A tryptophan sat at the rim of this binding site, right beside the pair of cysteines that thioredoxins use to reduce disulfide bonds in other proteins. Our target was a thioredoxin from unclassified Methanosarcinaceae, and the design facing it was a helical minibinder of 66 residues. Every structure and binding outcome you will meet here came from computation, and none from measurement.

Here is the target: MSLELIDFSATWCGPCRMQKPILDELEKKYADKVNFRVVDIDELPDMARAFNIHAVPTLVVLVDGKEVSRFVGVSSKEKLETEIGKYL

And here is the starting binder: GLIEDFKKEVVEMAKEVDSELELFIKFQEIFDRYRDNLTSEDDIVLLEDYYNPIYNYVLREVVLKQ

Predicted structure:
């Protein structure tokens, strides 16, 4: 079973800069259980299209490659920890 | 309509914030409230399509001009 969190982001995105330190904290805490990935929607537009990304940041939680939840906009550490915890 | 109402509310909020940090927090709170009240996927997608353009507009035209 794999657990992945994808951060869909862009260089022009102010809110993405606010999300980054939260994700850095989570990665330090959960790196051995959760795969963290950043996808720039301008560099990988086909991937952004495949996930129907309409805003950045958007965080997508995948279990065994299947999306189980998403968060559009800036999400708190607590909100993300609660969601990740469902699958640990 | 939906986008006009959302934009009007965030513009009014932005007149009262003093920093980009405060803008992020309050903008997201308003966005979440609008999204959580929608049941139509088309309306949710429409609102999401305007997240970044409206955030950038409000930062540039309201917050940074104060």
């Amino acid at each position: 079973m794999s657990l992945e969190l994808i951060d869909f982001s862009a260089t022009w995105c102010g809110p993405c800069r606010m999300q980054k330190p939260i994700l850095d904290e989570l990665e330090k805490k959960y790196a051995d259980k959760v795969n963290f990935r950043v996808v720039d929607i301008d560099e990988l537009p086909d991937m952004a299209r495949a996930f129907n990304i309409h805003a950045v940041p958007t965080l997508v939680v995948l279990v065994d490659g299947k999306e189980v939840s998403r968060f559009v906009g800036v999400s708190s550490k607590e909100k993300l920890e609660t969601e990740i915890g469902k699958y640990l | 309509g939906l986008i006009e109402d959302f934009k009007k509310e965030v513009v009014e909020m932005a007149k009262e914030v003093d920093s980009e940090l405060e803008l992020f927090i309050k903008f997201q709170e308003i966005f979440d409230r609008y999204r959580d009240n929608l049941t139509s996927e088309d309306d949710i997608v429409l609102l999401e399509d305007y997240y970044n353009p409206i955030y950038n507009y409000v930062l540039r035209e309201v917050v940074l001009k104060q």

On the target, that tryptophan was W12, followed by a helix carrying P15 and M18. Nearby lay a loop with H54, A55 and V56, and a stretch running through V72, G73 and V74, with K79 in a helix beyond it.

The binder met this surface with its second and third helices. From the second, F24 rested on P15 and M18, Q28 hydrogen-bonded to the backbone of V72 and V74, and F31 lay against V72. From the third, V45 and D49 met H54, E48 touched V72, Y51 and Y55 leaned on P15, and N52 reached W12 and V56.

Each mutant carried a single swap in the binder and was compared with the parent, meaning the best design up to that point.

We begin in the third helix with Y55F, which increased predicted affinity. The tyrosine had rested on the target's P15, and the phenylalanine did the same without the hydroxyl. Aromatic rings sit well against proline, but both residues offered one, so that contact does not explain the gain. Elsewhere, the binder's R35 was no longer close to the target's K79, which may have eased a repulsion between positive charges. This mutant became the parent.

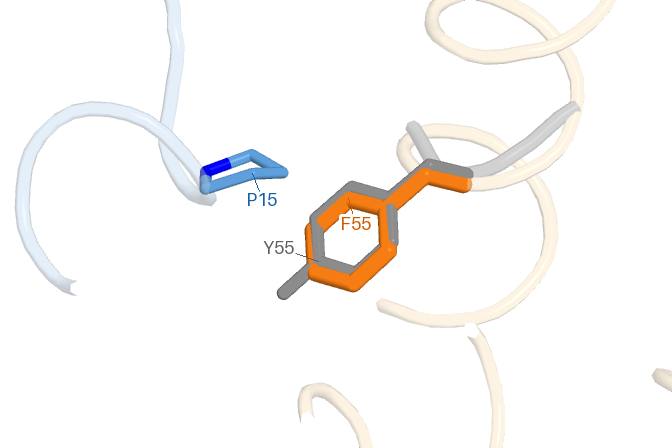
Y55F beside the target's P15, with the old side chain in gray, the new one in orange and target residues in blue. Only one of the repeated predictions is pictured each time, with dashes for its possible hydrogen bonds; only those that persist from model to model count as bonds in the text.

With D32Q, in the second helix, the mutant scored about level with the parent. The aspartate had only grazed the target's V72 and K79, and the glutamine did no more. Giving up a negative charge near a lysine might have been costly, but the pairing seemed too loose here to matter. D32 stayed.

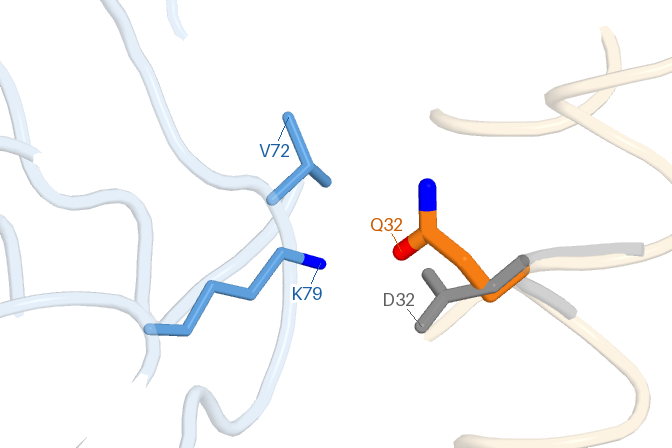
D32Q with the target's V72 and K79.

A turn along that helix, R35H was predicted to improve binding. Arginine and histidine each just brushed the target's V72, so direct contacts offered little explanation. One possibility is that a shorter, mostly neutral side chain was better suited to a neighbourhood that included the target's positive K79. The histidine was carried forward alongside F55.

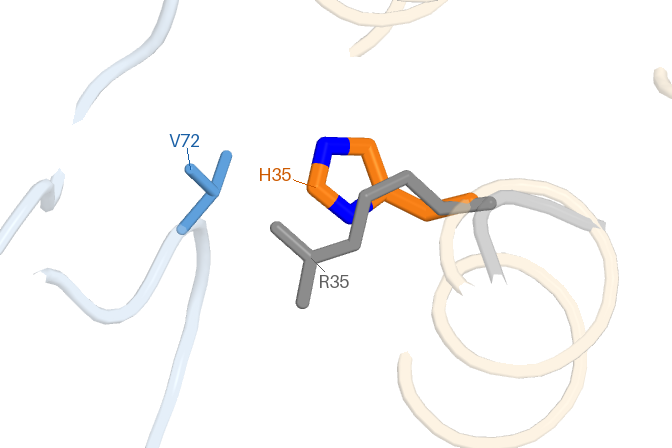
R35H next to the target's V72.

Then came Q28M, and computed binding went down sharply. In the second helix, the glutamine had lain against the target's G73 and V74 while hydrogen-bonding to the backbone of V72 and V74. Methionine is of similar size, but it lacks the amide that both donates and accepts hydrogen bonds. The mutant could not be placed on the target with any confidence, suggesting that those bonds helped fix the binder's position. The parent kept Q28.

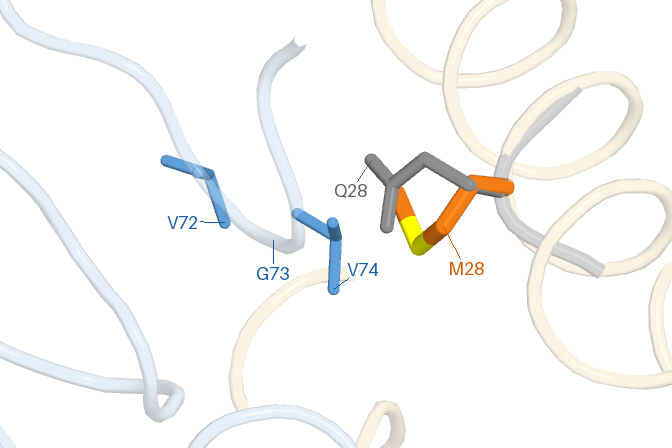
Q28M laid onto the parent's pose, with the target's V72, G73 and V74.

F24L, also in the second helix, scored above the parent. The phenylalanine had covered the target's G14, P15 and M18. The leucine gave up G14, held on to the other two and reached V74. Around it, the binder's E20 came to rest on M18, and its Y51 gained a hydrogen bond to the backbone of V74. A smaller, branched side chain may have fitted this nonpolar patch more closely and let its neighbours settle. L24 joined H35 and F55 in the new parent.

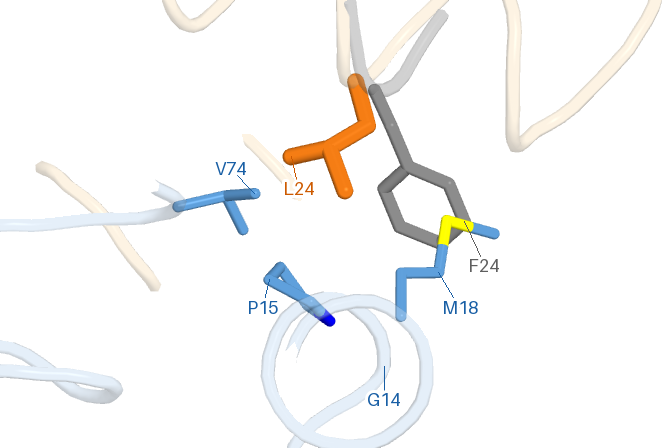
F24L among the target's G14, P15, M18 and V74.

F55Y put the original tyrosine back, and predicted affinity was essentially unchanged. Either ring lay on the target's P15, although with tyrosine the bond from the binder's Y51 to the V74 backbone disappeared. So the earlier advantage of phenylalanine did not show in this background, a reminder that a swap's effect can depend on the rest of the design. F55 remained.

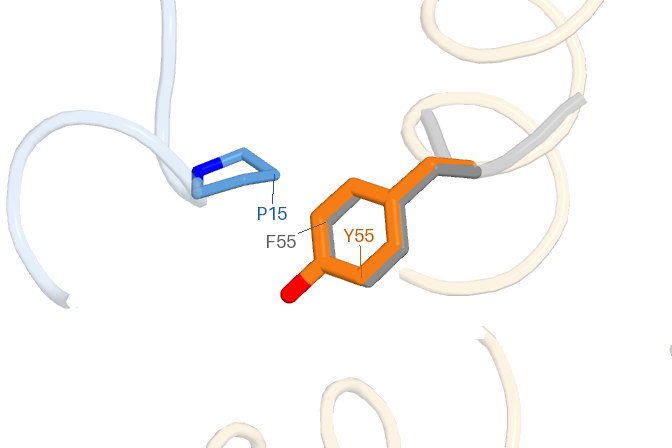
F55Y against the target's P15.

At position 20 in the second helix, E20Y left computed binding about where it was. The glutamate had leaned on the target's M18. The tyrosine kept that contact, extended over G14 and formed a hydrogen bond to its backbone. These additions brought no net gain, perhaps because they only made up for whatever the glutamate had supplied. The parent kept E20.

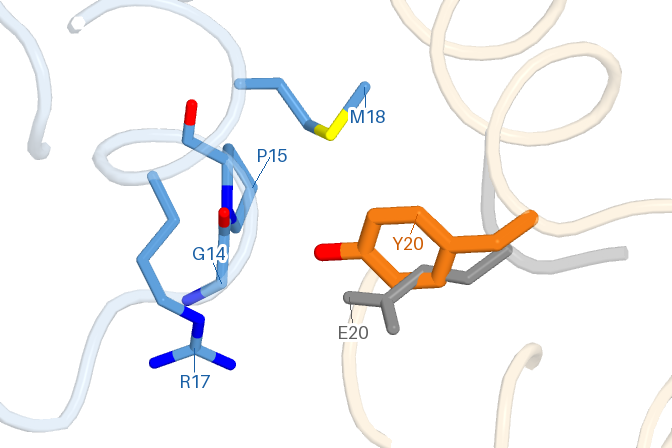
E20Y with the target's G14, P15, R17 and M18.

Over in the third helix, E48Y was predicted to impair binding. The glutamate had rested against the target's V72, and the tyrosine touched both V72 and H54. Touching more of the target evidently was not enough. The lost negative charge or the ring's bulk could have been responsible, and this mutant could not separate the two. It was set aside.

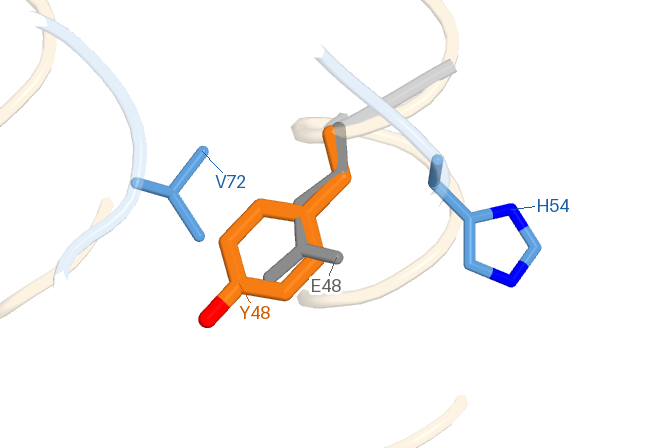
E48Y with the target's H54 and V72.

For E20L, predicted affinity decreased steeply. You might expect leucine to suit the methionine that the glutamate had touched, the target's M18, yet no reliable pose emerged. Since tyrosine had been tolerated, the loss of charge alone could not account for this. Leucine's lack of any polar group may have contributed. E20 stayed in place.

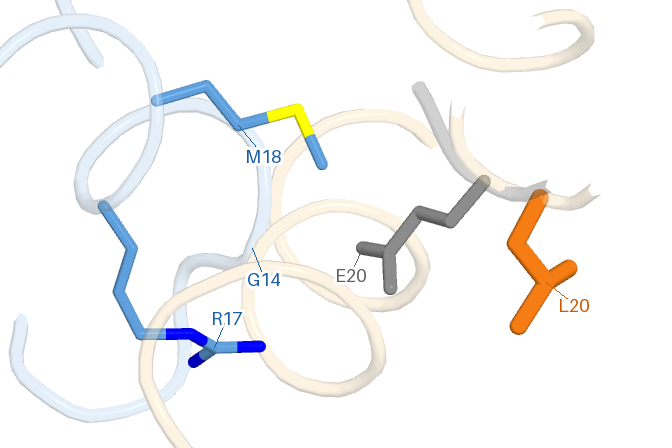
E20L laid onto the parent's pose, near the target's G14, R17 and M18.

E48L scored below the parent. Like the tyrosine before it, the leucine added the target's H54 to the existing contact with V72. Meanwhile the binder's D49 stopped packing against H54, and its Y51 lost the bond to the V74 backbone. Two uncharged replacements of different shape had now fared worse, which suggested that this spot preferred a flexible, acidic side chain. The glutamate was retained.

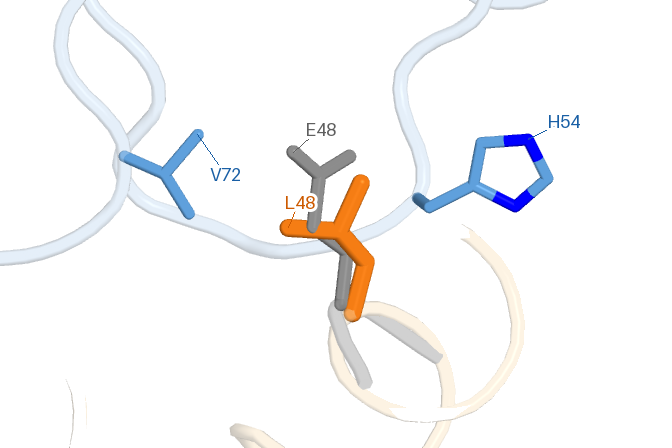
E48L with the target's H54 and V72.

V45I, a turn earlier in the third helix, made no appreciable difference to computed binding. Valine and the slightly longer isoleucine both lay against the target's H54. The bond from the binder's Y51 to V74 dropped out again without an evident penalty, so that bond was probably not decisive by itself. The parent kept V45.

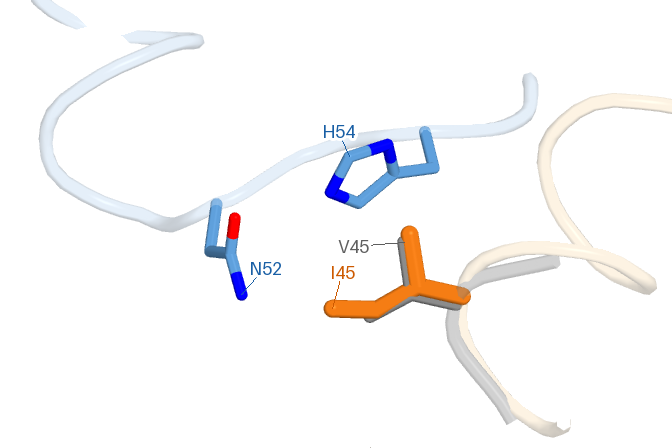
V45I near the target's N52 and H54.

With E20Q, computed binding went down. Glutamine has nearly the shape of glutamate without the charge, yet it made no lasting contact with the target, where the glutamate had rested on M18. The acid may have been helped by the target's nearby R17, although no salt bridge was seen, and the uncharged tyrosine had managed with contacts of its own. This swap was dropped.

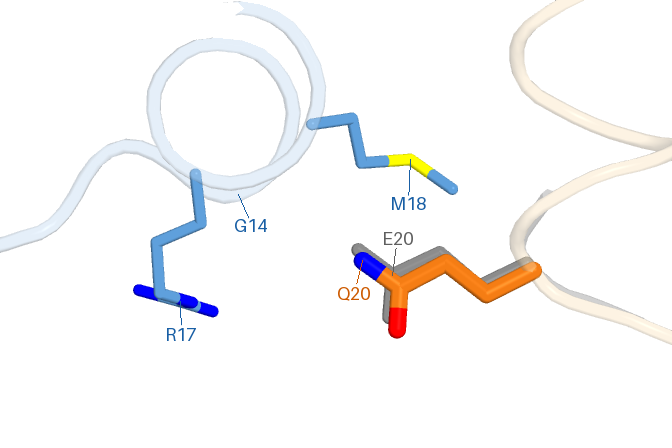
E20Q near the target's G14, R17 and M18.

V45R scored on a par with the parent. The arginine lay against the target's H54 just as the valine had, despite being much longer and positively charged. The likely reading is that this position needed only some hydrocarbon against the histidine ring, with room for a charged tip to reach water. V45 stayed.

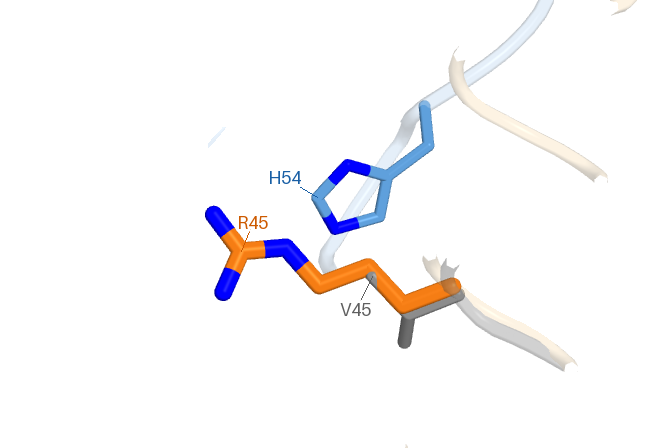
V45R beside the target's H54.

Q28M came up again, now in the parent carrying L24, and was predicted to impair binding severely. This time there was a pose to inspect. The methionine still lay against the target's G73 and V74, but the hydrogen bonds to the backbone of V72 and V74 were gone. With the packing preserved, the amide's bonds stood out as the probable reason that glutamine mattered. Q28 was kept.

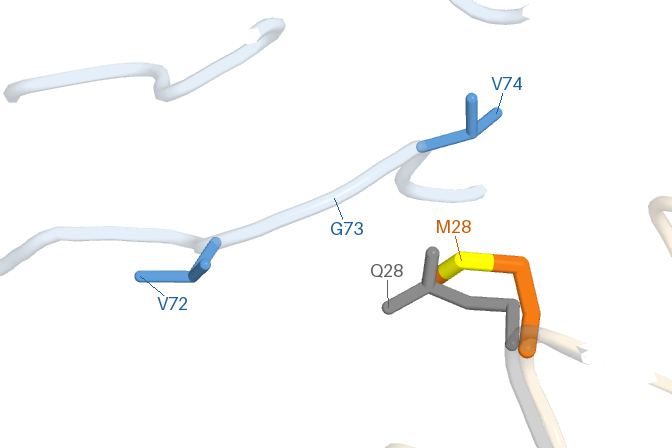
Q28M with the target's V72, G73 and V74.

At the binder's C-terminus, Q66R left predicted affinity much the same. Neither residue made a persistent contact with the target from this loop position, so the added positive charge had no obvious partner. The parent went on unchanged.

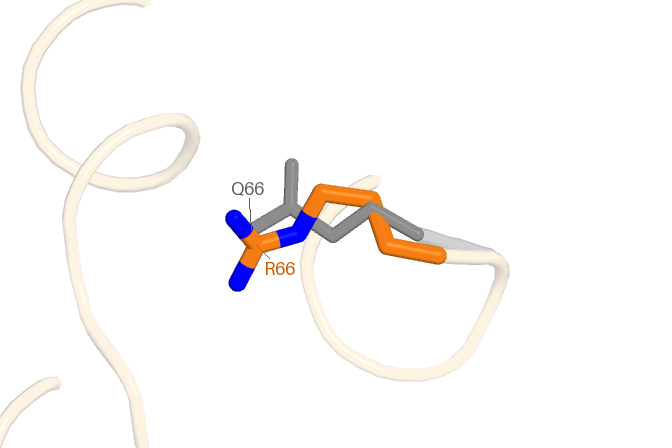
Q66R, with no target residue close enough to be drawn.

Back in the second helix, F31D scored far below the parent. The phenylalanine had covered the target's V72, and with aspartate there was no trustworthy pose. A short, charged side chain is a poor partner for valine because it resists leaving water. Losing the ring may also have weakened the binder's own helical packing. F31 remained.

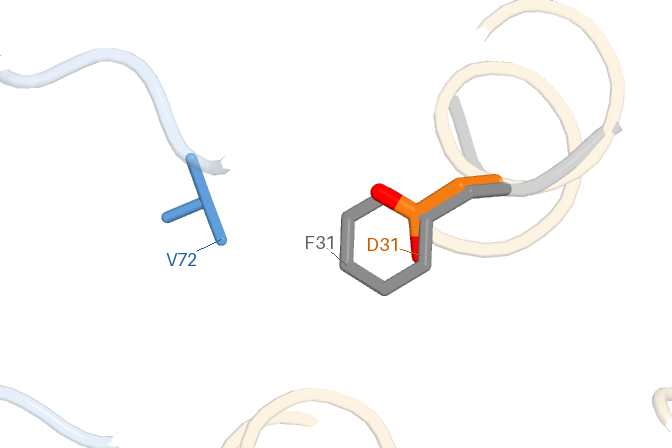
F31D laid onto the parent's pose, by the target's V72.

Q28R brought a large decrease in predicted affinity. The glutamine's bonds to the target's V72 and V74 backbone gave way to a complex that could not be modelled with confidence. Arginine can donate hydrogen bonds, but it is longer, carries a charge and cannot accept them as an amide does. Taken with methionine, this suggested that the position needed glutamine's particular reach and polarity. The swap was not kept.

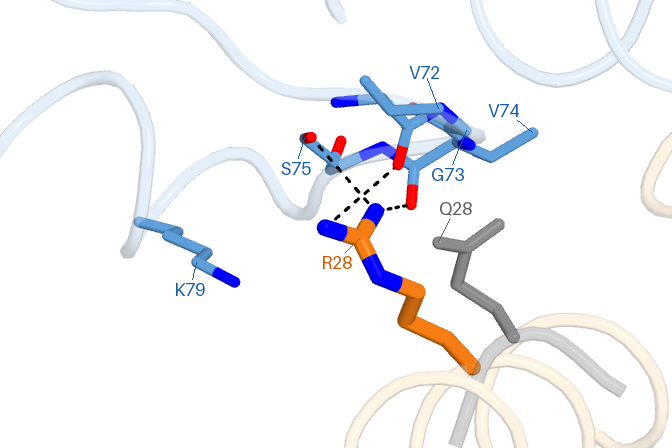
Q28R with the target's V72, G73, V74, S75 and K79.

With E20G, computed binding went down a long way. Glycine removed the side chain that had touched the target's M18, and no dependable pose was found. It also tends to destabilise helices, so the damage may have been partly within the binder. The modest M18 contact did not by itself explain why position 20 was so sensitive. E20 stayed.

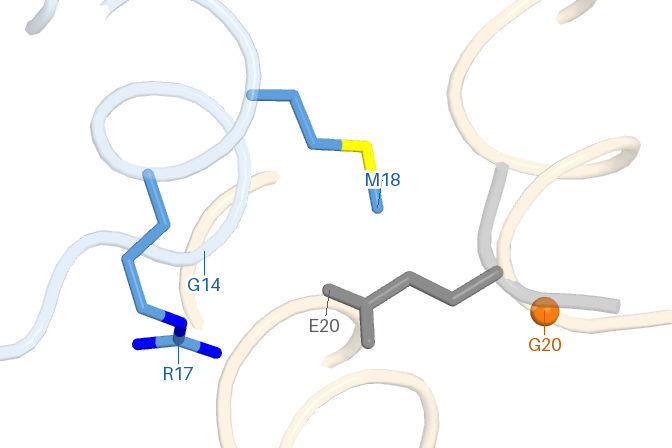
E20G laid onto the parent's pose, near the target's G14, R17 and M18.

In the third helix, Y51K was predicted to impair binding greatly. The tyrosine had spanned the target's P15, A55 and G73, with a hydrogen bond to the backbone of V74. The lysine mutant had no convincing placement on the target. It probably could not replace the broad ring, and it would have put a charge into a largely nonpolar part of the site. The parent kept Y51.

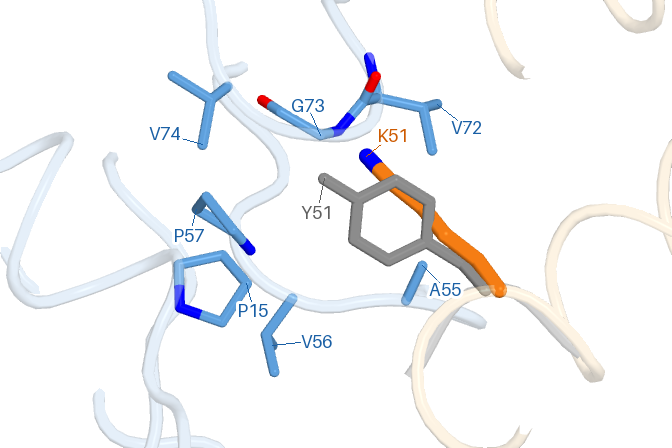
Y51K laid onto the parent's pose, among the target's P15, A55, V56, P57, V72, G73 and V74.

That left the design carrying Y55F, R35H and F24L as the best overall. It scored far above the starting binder, and its interface was predicted with confidence. In that model, the binder's L21 also rested on the target's M18, H35 lay against V72, and D32 formed a salt bridge with K79.

Here is its sequence: GLIEDFKKEVVEMAKEVDSELELLIKFQEIFDRYHDNLTSEDDIVLLEDYYNPIFNYVLREVVLKQ

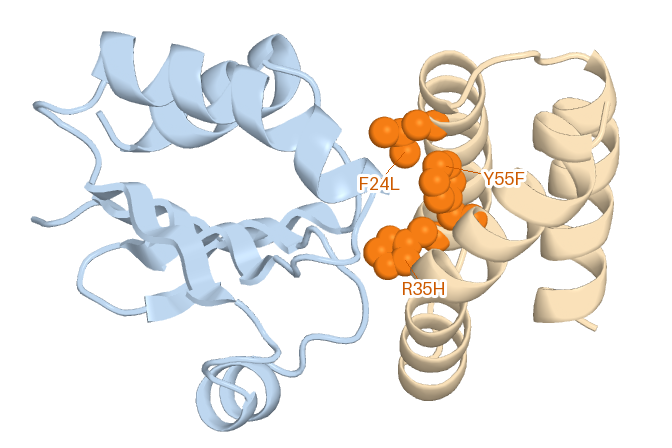
The whole final complex, with the target in pale blue, the binder in pale orange and the side chains that differ from the start as orange spheres.

So what did this target want from a binder? Above all, the predictions favored a glutamine at binder position 28, bonded to the backbone of the target's V72 and V74, with large rings nearby: Y51 across P15, A55 and G73, and F31 on V72. They preferred leucine to phenylalanine at 24, against P15, M18 and V74, and histidine to arginine at 35. Either ring served at 55 once L24 and H35 were present. The binder's D49 and N52 bonded to the target's H54 and the V56 backbone, but neither was swapped, so their importance went untested.

Around that core, the predictions favored glutamate at 48 and glutamate or tyrosine at 20, while positions 32, 45 and 66 tolerated the swaps tried. They argued against methionine or arginine at 28, against trading the rings at 31 and 51 for charges, against leucine or tyrosine at 48, and against leucine, glutamine or glycine at 20. What they favored was a close nonpolar fit around an amide paired with the target's backbone, and simply adding contacts at the edges did not increase predicted affinity.